Recognition of a PqqD family protein by a minibinder

The target is a bacterial protein of the PqqD family, and its partner here is a designed minibinder of 86 residues.

Target sequence: MNRLESFFTKSEKIAWRLVEEDSVLLNLDTGYYYTLNEVGRFLWESLDGKKKLSAIHKEILDHYDVDPDTAKSDVLELIDNLLKEGLVEIHESPEEGLSSPAAP

Starting binder sequence: SKRRNKMMERFGRTIFEKNKITIEVDEENIYEIPRSYVKNAEDLLELEAKLFKKNGPDELESRKMLAVLEDAFEAGLMKVFEEENQ

The predicted pose of the binder on its target:
Amino acid sequence: MNRLESFFTKSEKIAWRLVEEDSVLLNLDTGYYYTLNEVGRFLWESLDGKKKLSAIHKEILDHYDVDPDTAKSDVLELIDNLLKEGLVEIHESPEEGLSSPAAP
Amino acid sequence: SKRRNKMMERFGRTIFEKNKITIEVDEENIYEIPRSYVKNAEDLLELEAKLFKKNGPDELESRKMLAVLEDAFEAGLMKVFEEENQ
């Protein structure tokens, strides 16, 4: 599965909140805590199962003054880590457990 | 270099087992508490606050653990005391 063309949802077994500038995540199954920095929080908050990861990457480029290739590498690393730690679920289409408006 | 550009870092752990609760602030500060000492979420949060020495400057990681754990209990996402205390 090409991660940039894939869709992601937050696991239902995660509690999270903002503390100062960082999002803090707790995996309720493993008990591990994680912090996300500002850009990582932006990505996390964008995960809605309706946008491709490539679209989120483009939003990051529009919102932050960062090198596009560096941001792409960082986004891919983050999503791999989120998958590895069981914090997100990957979907091949927006229809695999989430609804999008059908049609137009 | 010390490029702290990692978007995500893992920093602590709280594990609920049948007879004990393990609270790991980091690899060198691990606390094991008998489940019988802690009857509800409020007792746990109070105990964790004491363990983390909230009054010290920049105990940010301890505050982060407490905040998200409290939110999880208040949202009903953690039911370990109800399940284990029957």
């Amino acid at each position: 599965m090409n991660r940039l063309e894939s869709f992601f949802t937050k696991s239902e077994k995660i509690a999270w909140r903002l503390v100062e500038e960082d999002s803090v995540l707790l995996n309720l199954d493993t008990g591990y805590y994680y912090t996300l920095n500002e850009v990582g929080r932006f990505l996390w908050e964008s995960l809605d199962g309706k946008k491709k990861l490539s679209a989120i990457h483009k939003e990051i480029l529009d919102h932050y003054d960062v090198d596009p290739d560096t941001a792409k590498s960082d986004v891919l690393e983050l999503i791999d880590n989120l998958l590895k730690e069981g914090l997100v679920e990957i979907h091949e289409s927006p229809e695999e457990g989430l609804s999008s408006p059908a049609a137009p | 270099s010390k490029r702290r550009n990692k978007m995500m870092e893992r920093f602590g752990r709280t594990i609920f087992e049948k007879n004990k609760i393990t609270i790991e602030v980091d690899e060198e500060n691990i606390y094991e508490i008998p489940r019988s000492y802690v009857k509800n979420a409020e007792d746990l949060l109070e105990l964790e606050a004491k363990l983390f020495k909230k009054n010290g400057p920049d105990e940010l990681e301890s505050r982060k653990m407490l905040a998200v754990l409290e939110d999880a209990f208040e949202a009903g996402l953690m039911k370990v005391f109800e399940e284990e205390n029957q």

The site centres on an exposed strand of the target, Gly31 to Leu36, which includes three consecutive tyrosines. On one side lie helices bearing Leu78 and Leu82. On the other, neighbouring strands present the nonpolar Val19, Val24 and Leu26 among charged residues such as Arg17 and Asp22. The binder lays its first strand along the exposed one and rests its second helix on the sheet. All structures and outcomes here are computed, and none has been confirmed by experiment.

The outcome of histidine in place of Arg13, with tryptophan in place of Asp71, is a large predicted loss of binding. Histidine keeps a hydrogen bond to the backbone of the target's Thr30 but loses the one to Tyr32. Tryptophan spreads over the target's Ala15, Trp16, Arg17, Val24 and Leu26, yet gives up the salt bridge to Arg17. The added packing appears not to repay the lost polar contacts, though the two changes cannot be separated.

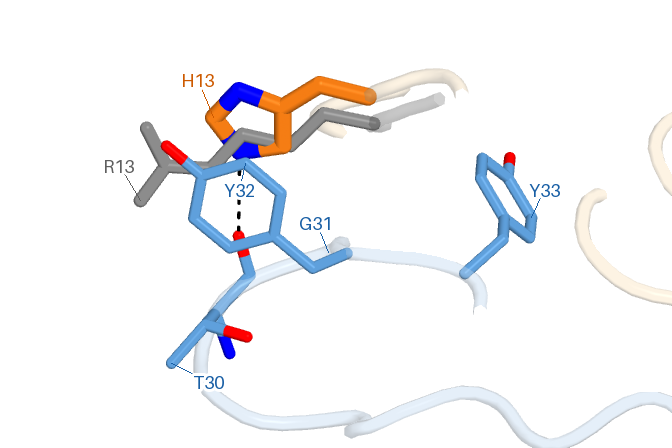
Histidine in place of Arg13 near the target's Thr30, Gly31, Tyr32 and Tyr33, with the old side chain gray, the new one orange and target residues blue. Only one of the repeated predictions is pictured each time, with dashes for its possible hydrogen bonds; the description keeps to bonds found in a majority of the models.

Were the binder to take on proline in place of Lys6 and leucine in place of Ala67, the predicted result would be an improvement in binding. Leucine keeps alanine's contact with the target's Arg17 and reaches Val19 as well, plausibly covering more nonpolar surface. Proline, in a loop, only grazes the target's Asn37, to which the lysine backbone was hydrogen bonded, but may stiffen the chain. Either could be responsible, and both are carried forward in the best design so far.

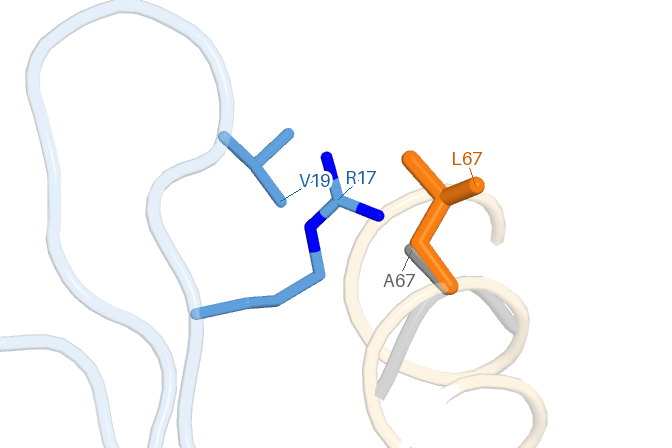
Leucine in place of Ala67, with the target's Arg17 and Val19.

With alanine in place of Thr14 and histidine in place of Glu61, the binder underperforms the best design so far in predicted binding. Alanine preserves the strand's backbone bond to the target's Gly31, but lacks the hydroxyl and methyl groups with which threonine hydrogen bonds to and packs against Tyr33. Position 61 has no lasting contact with the target, so the threonine is the likelier source of the loss.

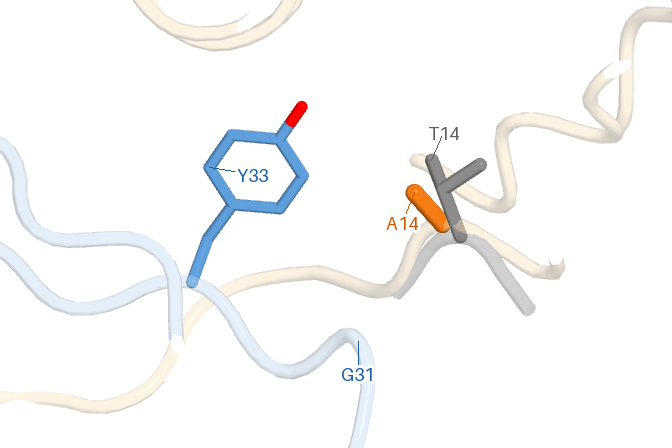
Alanine in place of Thr14, with the target's Gly31 and Tyr33.

For the complex, the variant with isoleucine in place of Met65 and valine in place of Leu67 is predicted to reduce affinity sharply. The contacts do not explain this: position 65 still meets the target's Tyr33, and position 67 its Arg17 and Val19. Both new side chains branch close to the backbone, which may suit the binder's helix poorly.

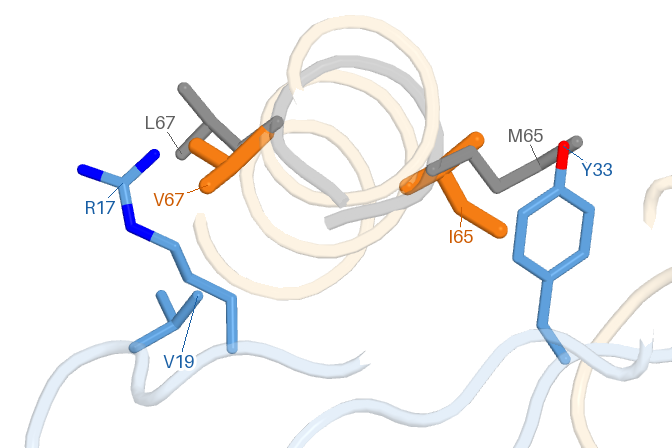
Valine in place of Leu67 and isoleucine in place of Met65, with the target's Arg17, Val19 and Tyr33.

The outcome of asparagine in place of Phe11 and lysine in place of Met65 is a steep fall in predicted binding. The phenylalanine ring, on the binder's strand, lies against the target's Val24, Tyr33, Tyr34 and Thr35. Asparagine adds a hydrogen bond to Thr35 but packs only against Tyr33, while lysine brings a charge to that same ring. The binder's Thr14 also loses its hold on Tyr33, suggesting that this patch loosens when its nonpolar partners turn polar.

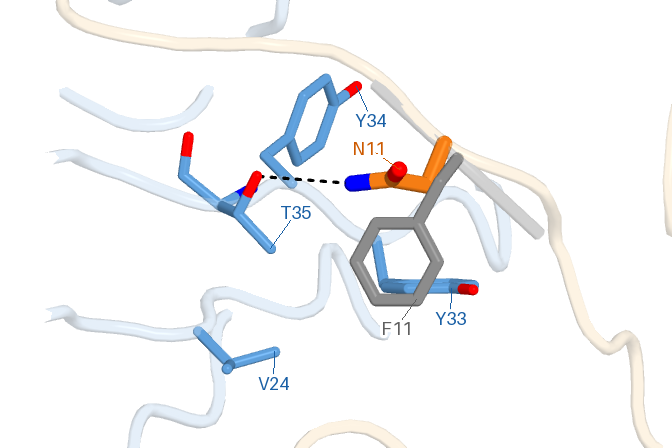
Asparagine in place of Phe11, with the target's Val24, Tyr33, Tyr34 and Thr35.

Were the binder to carry valine in place of Phe11 and glutamate in place of Asp71, it would be expected to bind less well. Valine is nonpolar but short, and of the ring's four packing partners on the target it keeps only Tyr33. Glutamate touches the target's Arg17 without forming aspartate's salt bridge. Each change preserves a chemical class while apparently losing the fit, and either may account for the decline.

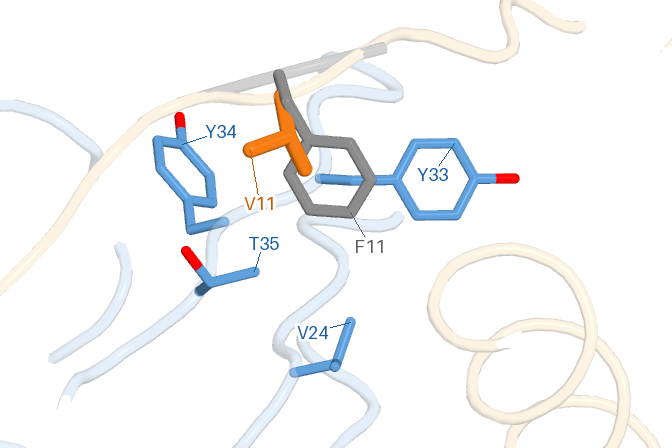
Valine in place of Phe11, with the target's Val24, Tyr33, Tyr34 and Thr35.

The variant with leucine in place of both Arg4 and Arg10 falls short of the best design so far in modelled binding. Leu4, in the opening loop, finds new contacts with the target's Tyr34 and Glu85. Leu10 still lies against the target's Tyr32 and Tyr34, but cannot form the salt bridge to Glu85. Arginine probably suits this spot because its long stem packs on the rings while its charged tip reaches the acid.

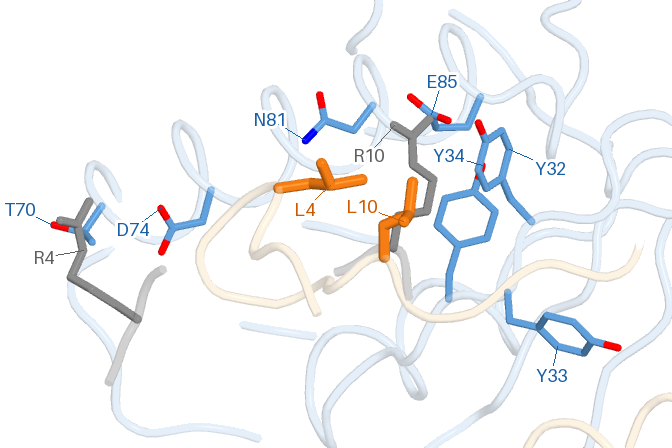
Leucine in place of Arg10 and Arg4, with the target's Tyr32, Tyr33, Tyr34, Thr70, Asp74, Asn81 and Glu85.

In the complex, tryptophan in place of Lys64 and tyrosine in place of Leu77 together lower predicted affinity greatly. Tryptophan covers the same target residues as the lysine stem, Val19, Val24 and Thr35, but forfeits the salt bridge to Asp22. Tyrosine keeps the target's Leu28 and loses Ala15. The binder's Leu67 also parts from Val19, so the bulky rings may be unseating the helix.

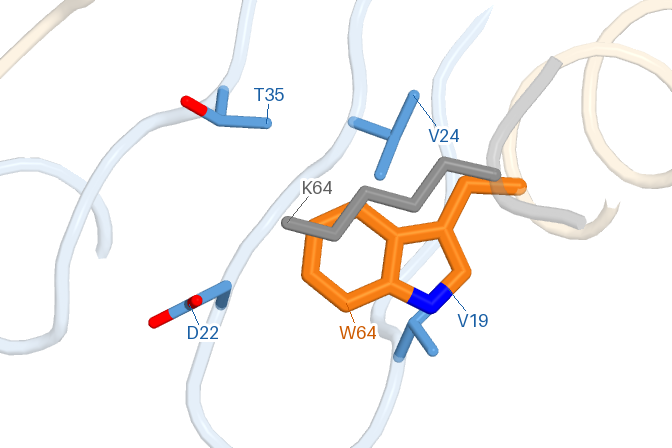
Tryptophan in place of Lys64, with the target's Val19, Asp22, Val24 and Thr35.

The outcome of phenylalanine in place of both Met8 and Leu69 is a predicted loss of binding. Met8 occupies a hollow formed by the target's Tyr34, Leu36, Leu78, Asn81 and Leu82, and phenylalanine extends these contacts to Glu85 and Leu87. Phe69 presses on the target's Tyr33, which the leucine scarcely reached. Meanwhile the binder's Val68 loses the target's Ala15 and Trp16, and Lys64 loses Thr35, hinting that the extra bulk shifts the helix.

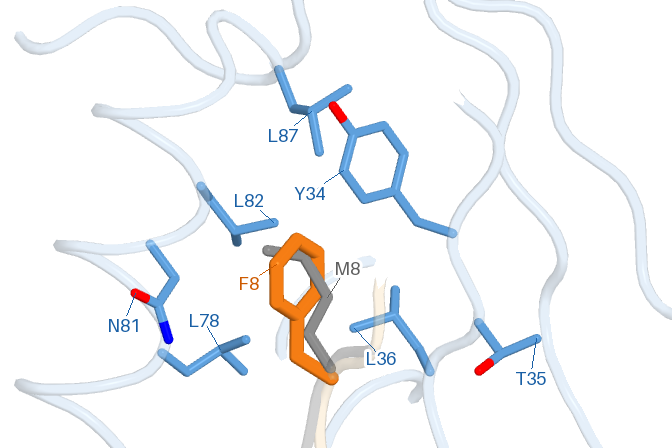
Phenylalanine in place of Met8, with the target's Tyr34, Thr35, Leu36, Leu78, Asn81, Leu82 and Leu87.

Were the binder to take on glutamate in place of Lys18 and isoleucine in place of Met65, the result would be weaker predicted binding. Position 18, in a loop, stays clear of the target, and isoleucine still packs on the target's Tyr33, so the contacts offer no explanation. Both variants with this isoleucine fare poorly, which suggests, without proving, that flexible methionine fits better.

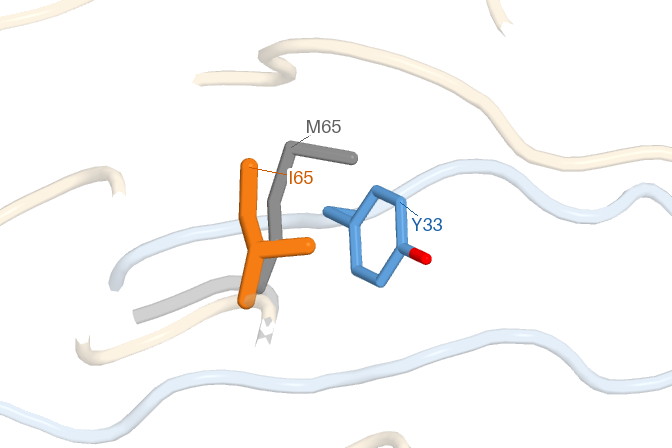
Isoleucine in place of Met65, with the target's Tyr33.

With tyrosine in place of Met8 and aspartate in place of Leu67, the binder roughly matches the best design so far in predicted binding. Tyrosine meets the same target residues as methionine, so the hollow seems able to hold a ring. Aspartate stays beside the target's Arg17, where its charge may be welcome, but loses Val19. The changes may be neutral or may cancel, and leucine's reach to Val19 does not appear indispensable. Neither is retained.

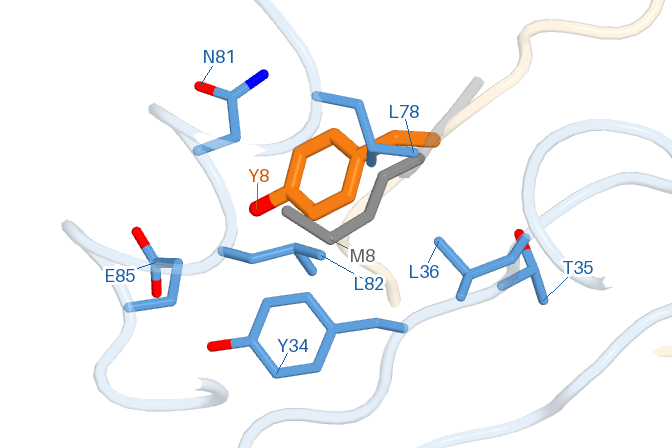
Tyrosine in place of Met8, with the target's Tyr34, Thr35, Leu36, Leu78, Asn81, Leu82 and Glu85.

For the binder in complex with the target, alanine in place of Gly12 with isoleucine in place of Glu48 is predicted to enhance affinity. Alanine keeps the backbone bond to the target's Tyr33 and adds a methyl group against that residue; it may also steady the strand, being less flexible than glycine. Position 48, in the first helix, makes no regular contact with the target, though an indirect effect is possible. Both changes join Pro6 and Leu67 in the best design so far.

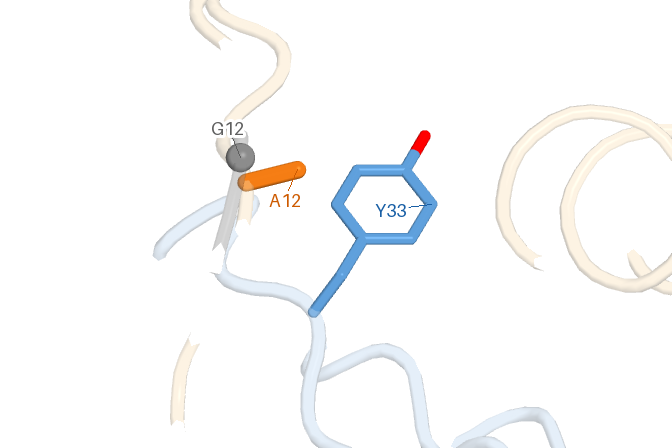
Alanine in place of Gly12, with the target's Tyr33.

The outcome of tyrosine in place of Phe73 and glutamate in place of Leu77 is a drop in predicted binding. Position 73 does not engage the target in either form. Glutamate still touches the target's Leu28, but the binder's neighbouring Met78 no longer does. A charge may be a poor partner for this small nonpolar patch.

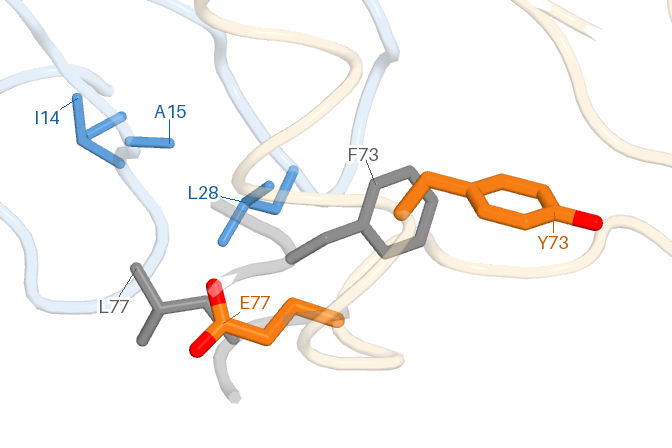
Glutamate in place of Leu77 and tyrosine in place of Phe73, with the target's Ile14, Ala15 and Leu28.

Were the binder to have alanine in place of both Thr14 and Ser62, a large loss of binding would be expected. Position 62, on the second helix, has no persistent contact with the target. At position 14 the hydrogen bond and packing with the target's Tyr33 again disappear, and the binder's Val68 slips from the target's Trp16.

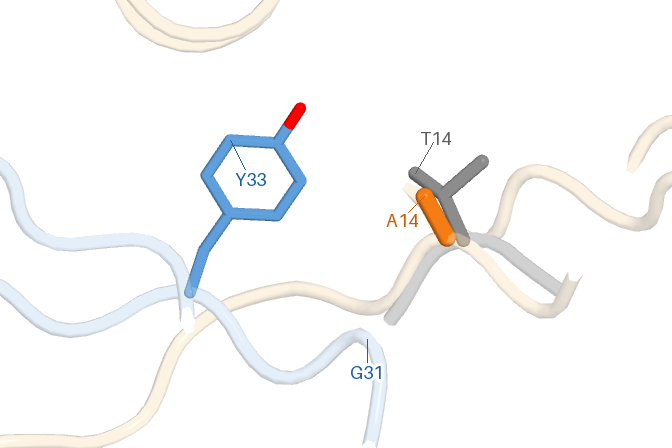
Alanine in place of Thr14, shown beside the target's Gly31 and Tyr33.

The variant with alanine in place of Thr14 and methionine in place of Glu59 trails the best design so far by a wide margin in predicted binding. Neither residue at position 59 settles against the target. The only contacts lost are those of threonine with the target's Tyr33, which strengthens the case that they matter.

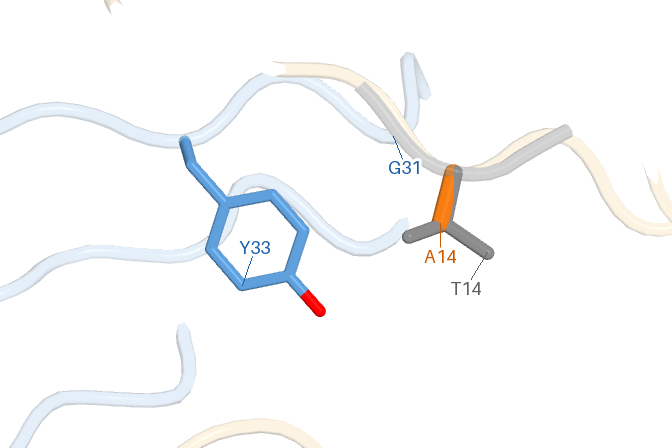
Alanine in place of Thr14, near the target's Gly31 and Tyr33.

In the complex, alanine in place of Thr14 with lysine in place of Leu45 is predicted to reduce affinity severely. Besides the threonine's contacts with the target's Tyr33, the binder loses the packing of Lys64 on Asp22 and of Val68 on Trp16. Position 45 lies in the first helix, off the interface, where a charge replacing leucine might disturb the binder's own fold.

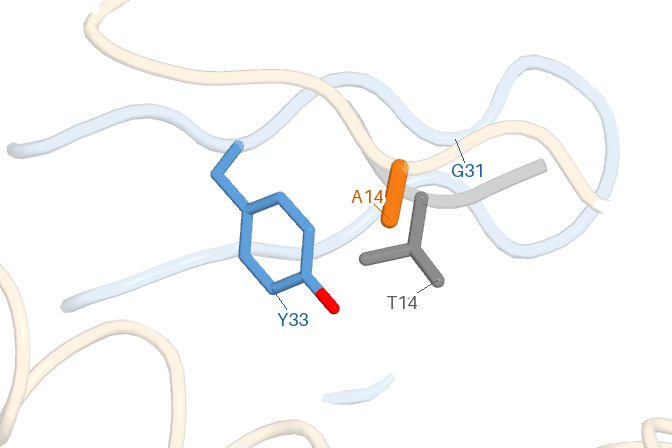
Alanine in place of Thr14, drawn with the target's Gly31 and Tyr33.

The outcome of alanine in place of Thr14 and glutamate in place of Asp43 is a predicted loss of binding. Position 43 is also off the interface, and a new bond from the backbone of the binder's Met65 to the target's Tyr33 apparently fails to make up for the threonine. Alanine at position 14 is never tested alone, but it loses with five different companions, making it the probable common cause.

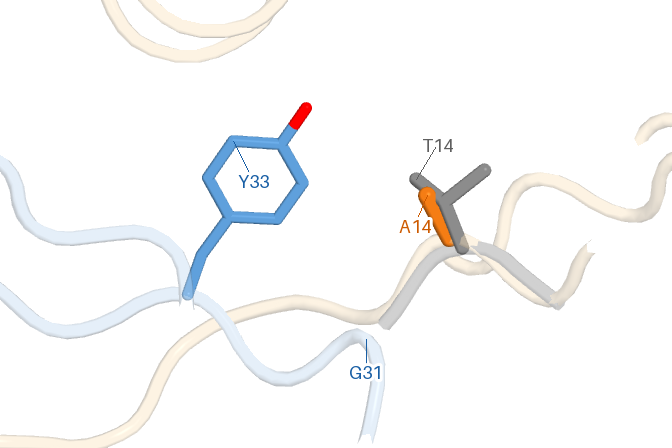
Alanine in place of Thr14, alongside the target's Gly31 and Tyr33.

The best design overall carries Pro6, Ala12, Ile48 and Leu67. It is predicted to bind far better than the starting design, and its interface is modelled with confidence.

Final binder sequence: SKRRNPMMERFARTIFEKNKITIEVDEENIYEIPRSYVKNAEDLLELIAKLFKKNGPDELESRKMLLVLEDAFEAGLMKVFEEENQ

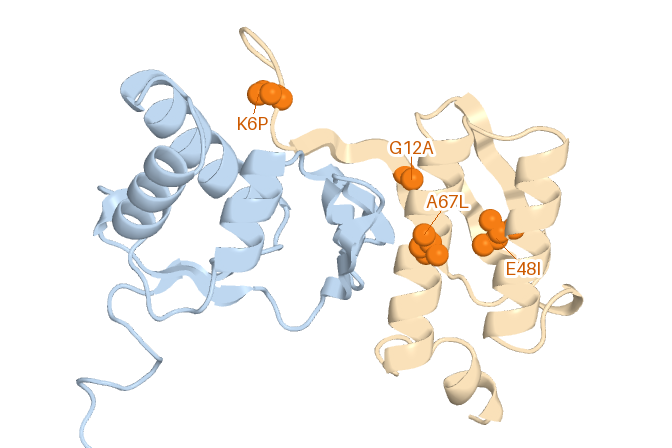
The whole final complex, with the target pale blue, the binder pale orange and the side chains that differ from the start as orange spheres.

The predictions favor a binder whose residues 7 to 14 pair through their backbone with the target's exposed strand. Along it, they favor methionine, or possibly tyrosine, at position 8 for the hollow by the target's Leu78 and Leu82, arginine at 10 for Glu85, a phenylalanine ring at 11 and arginine at 13. The target's Tyr33 is the hub, met by the binder's Phe11, Ala12, Thr14, Met65 and Val68, and the evidence is most consistent for keeping the threonine.

On the binder's second helix, the favored pattern is nonpolar packing from Leu67 and Val68, edged by Arg63, Lys64 and Asp71, which pair with the target's Glu20, Asp22 and Arg17. Nonpolar residues at binder positions 77 and 78 cover the target's Leu28. Because every change comes in a pair, these preferences are inferences. With that caution, the predictions argue against trading salt bridges for bulk, shrinking the binder's side chains at 11 and 14, placing isoleucine at 65 or crowding its helix with large rings.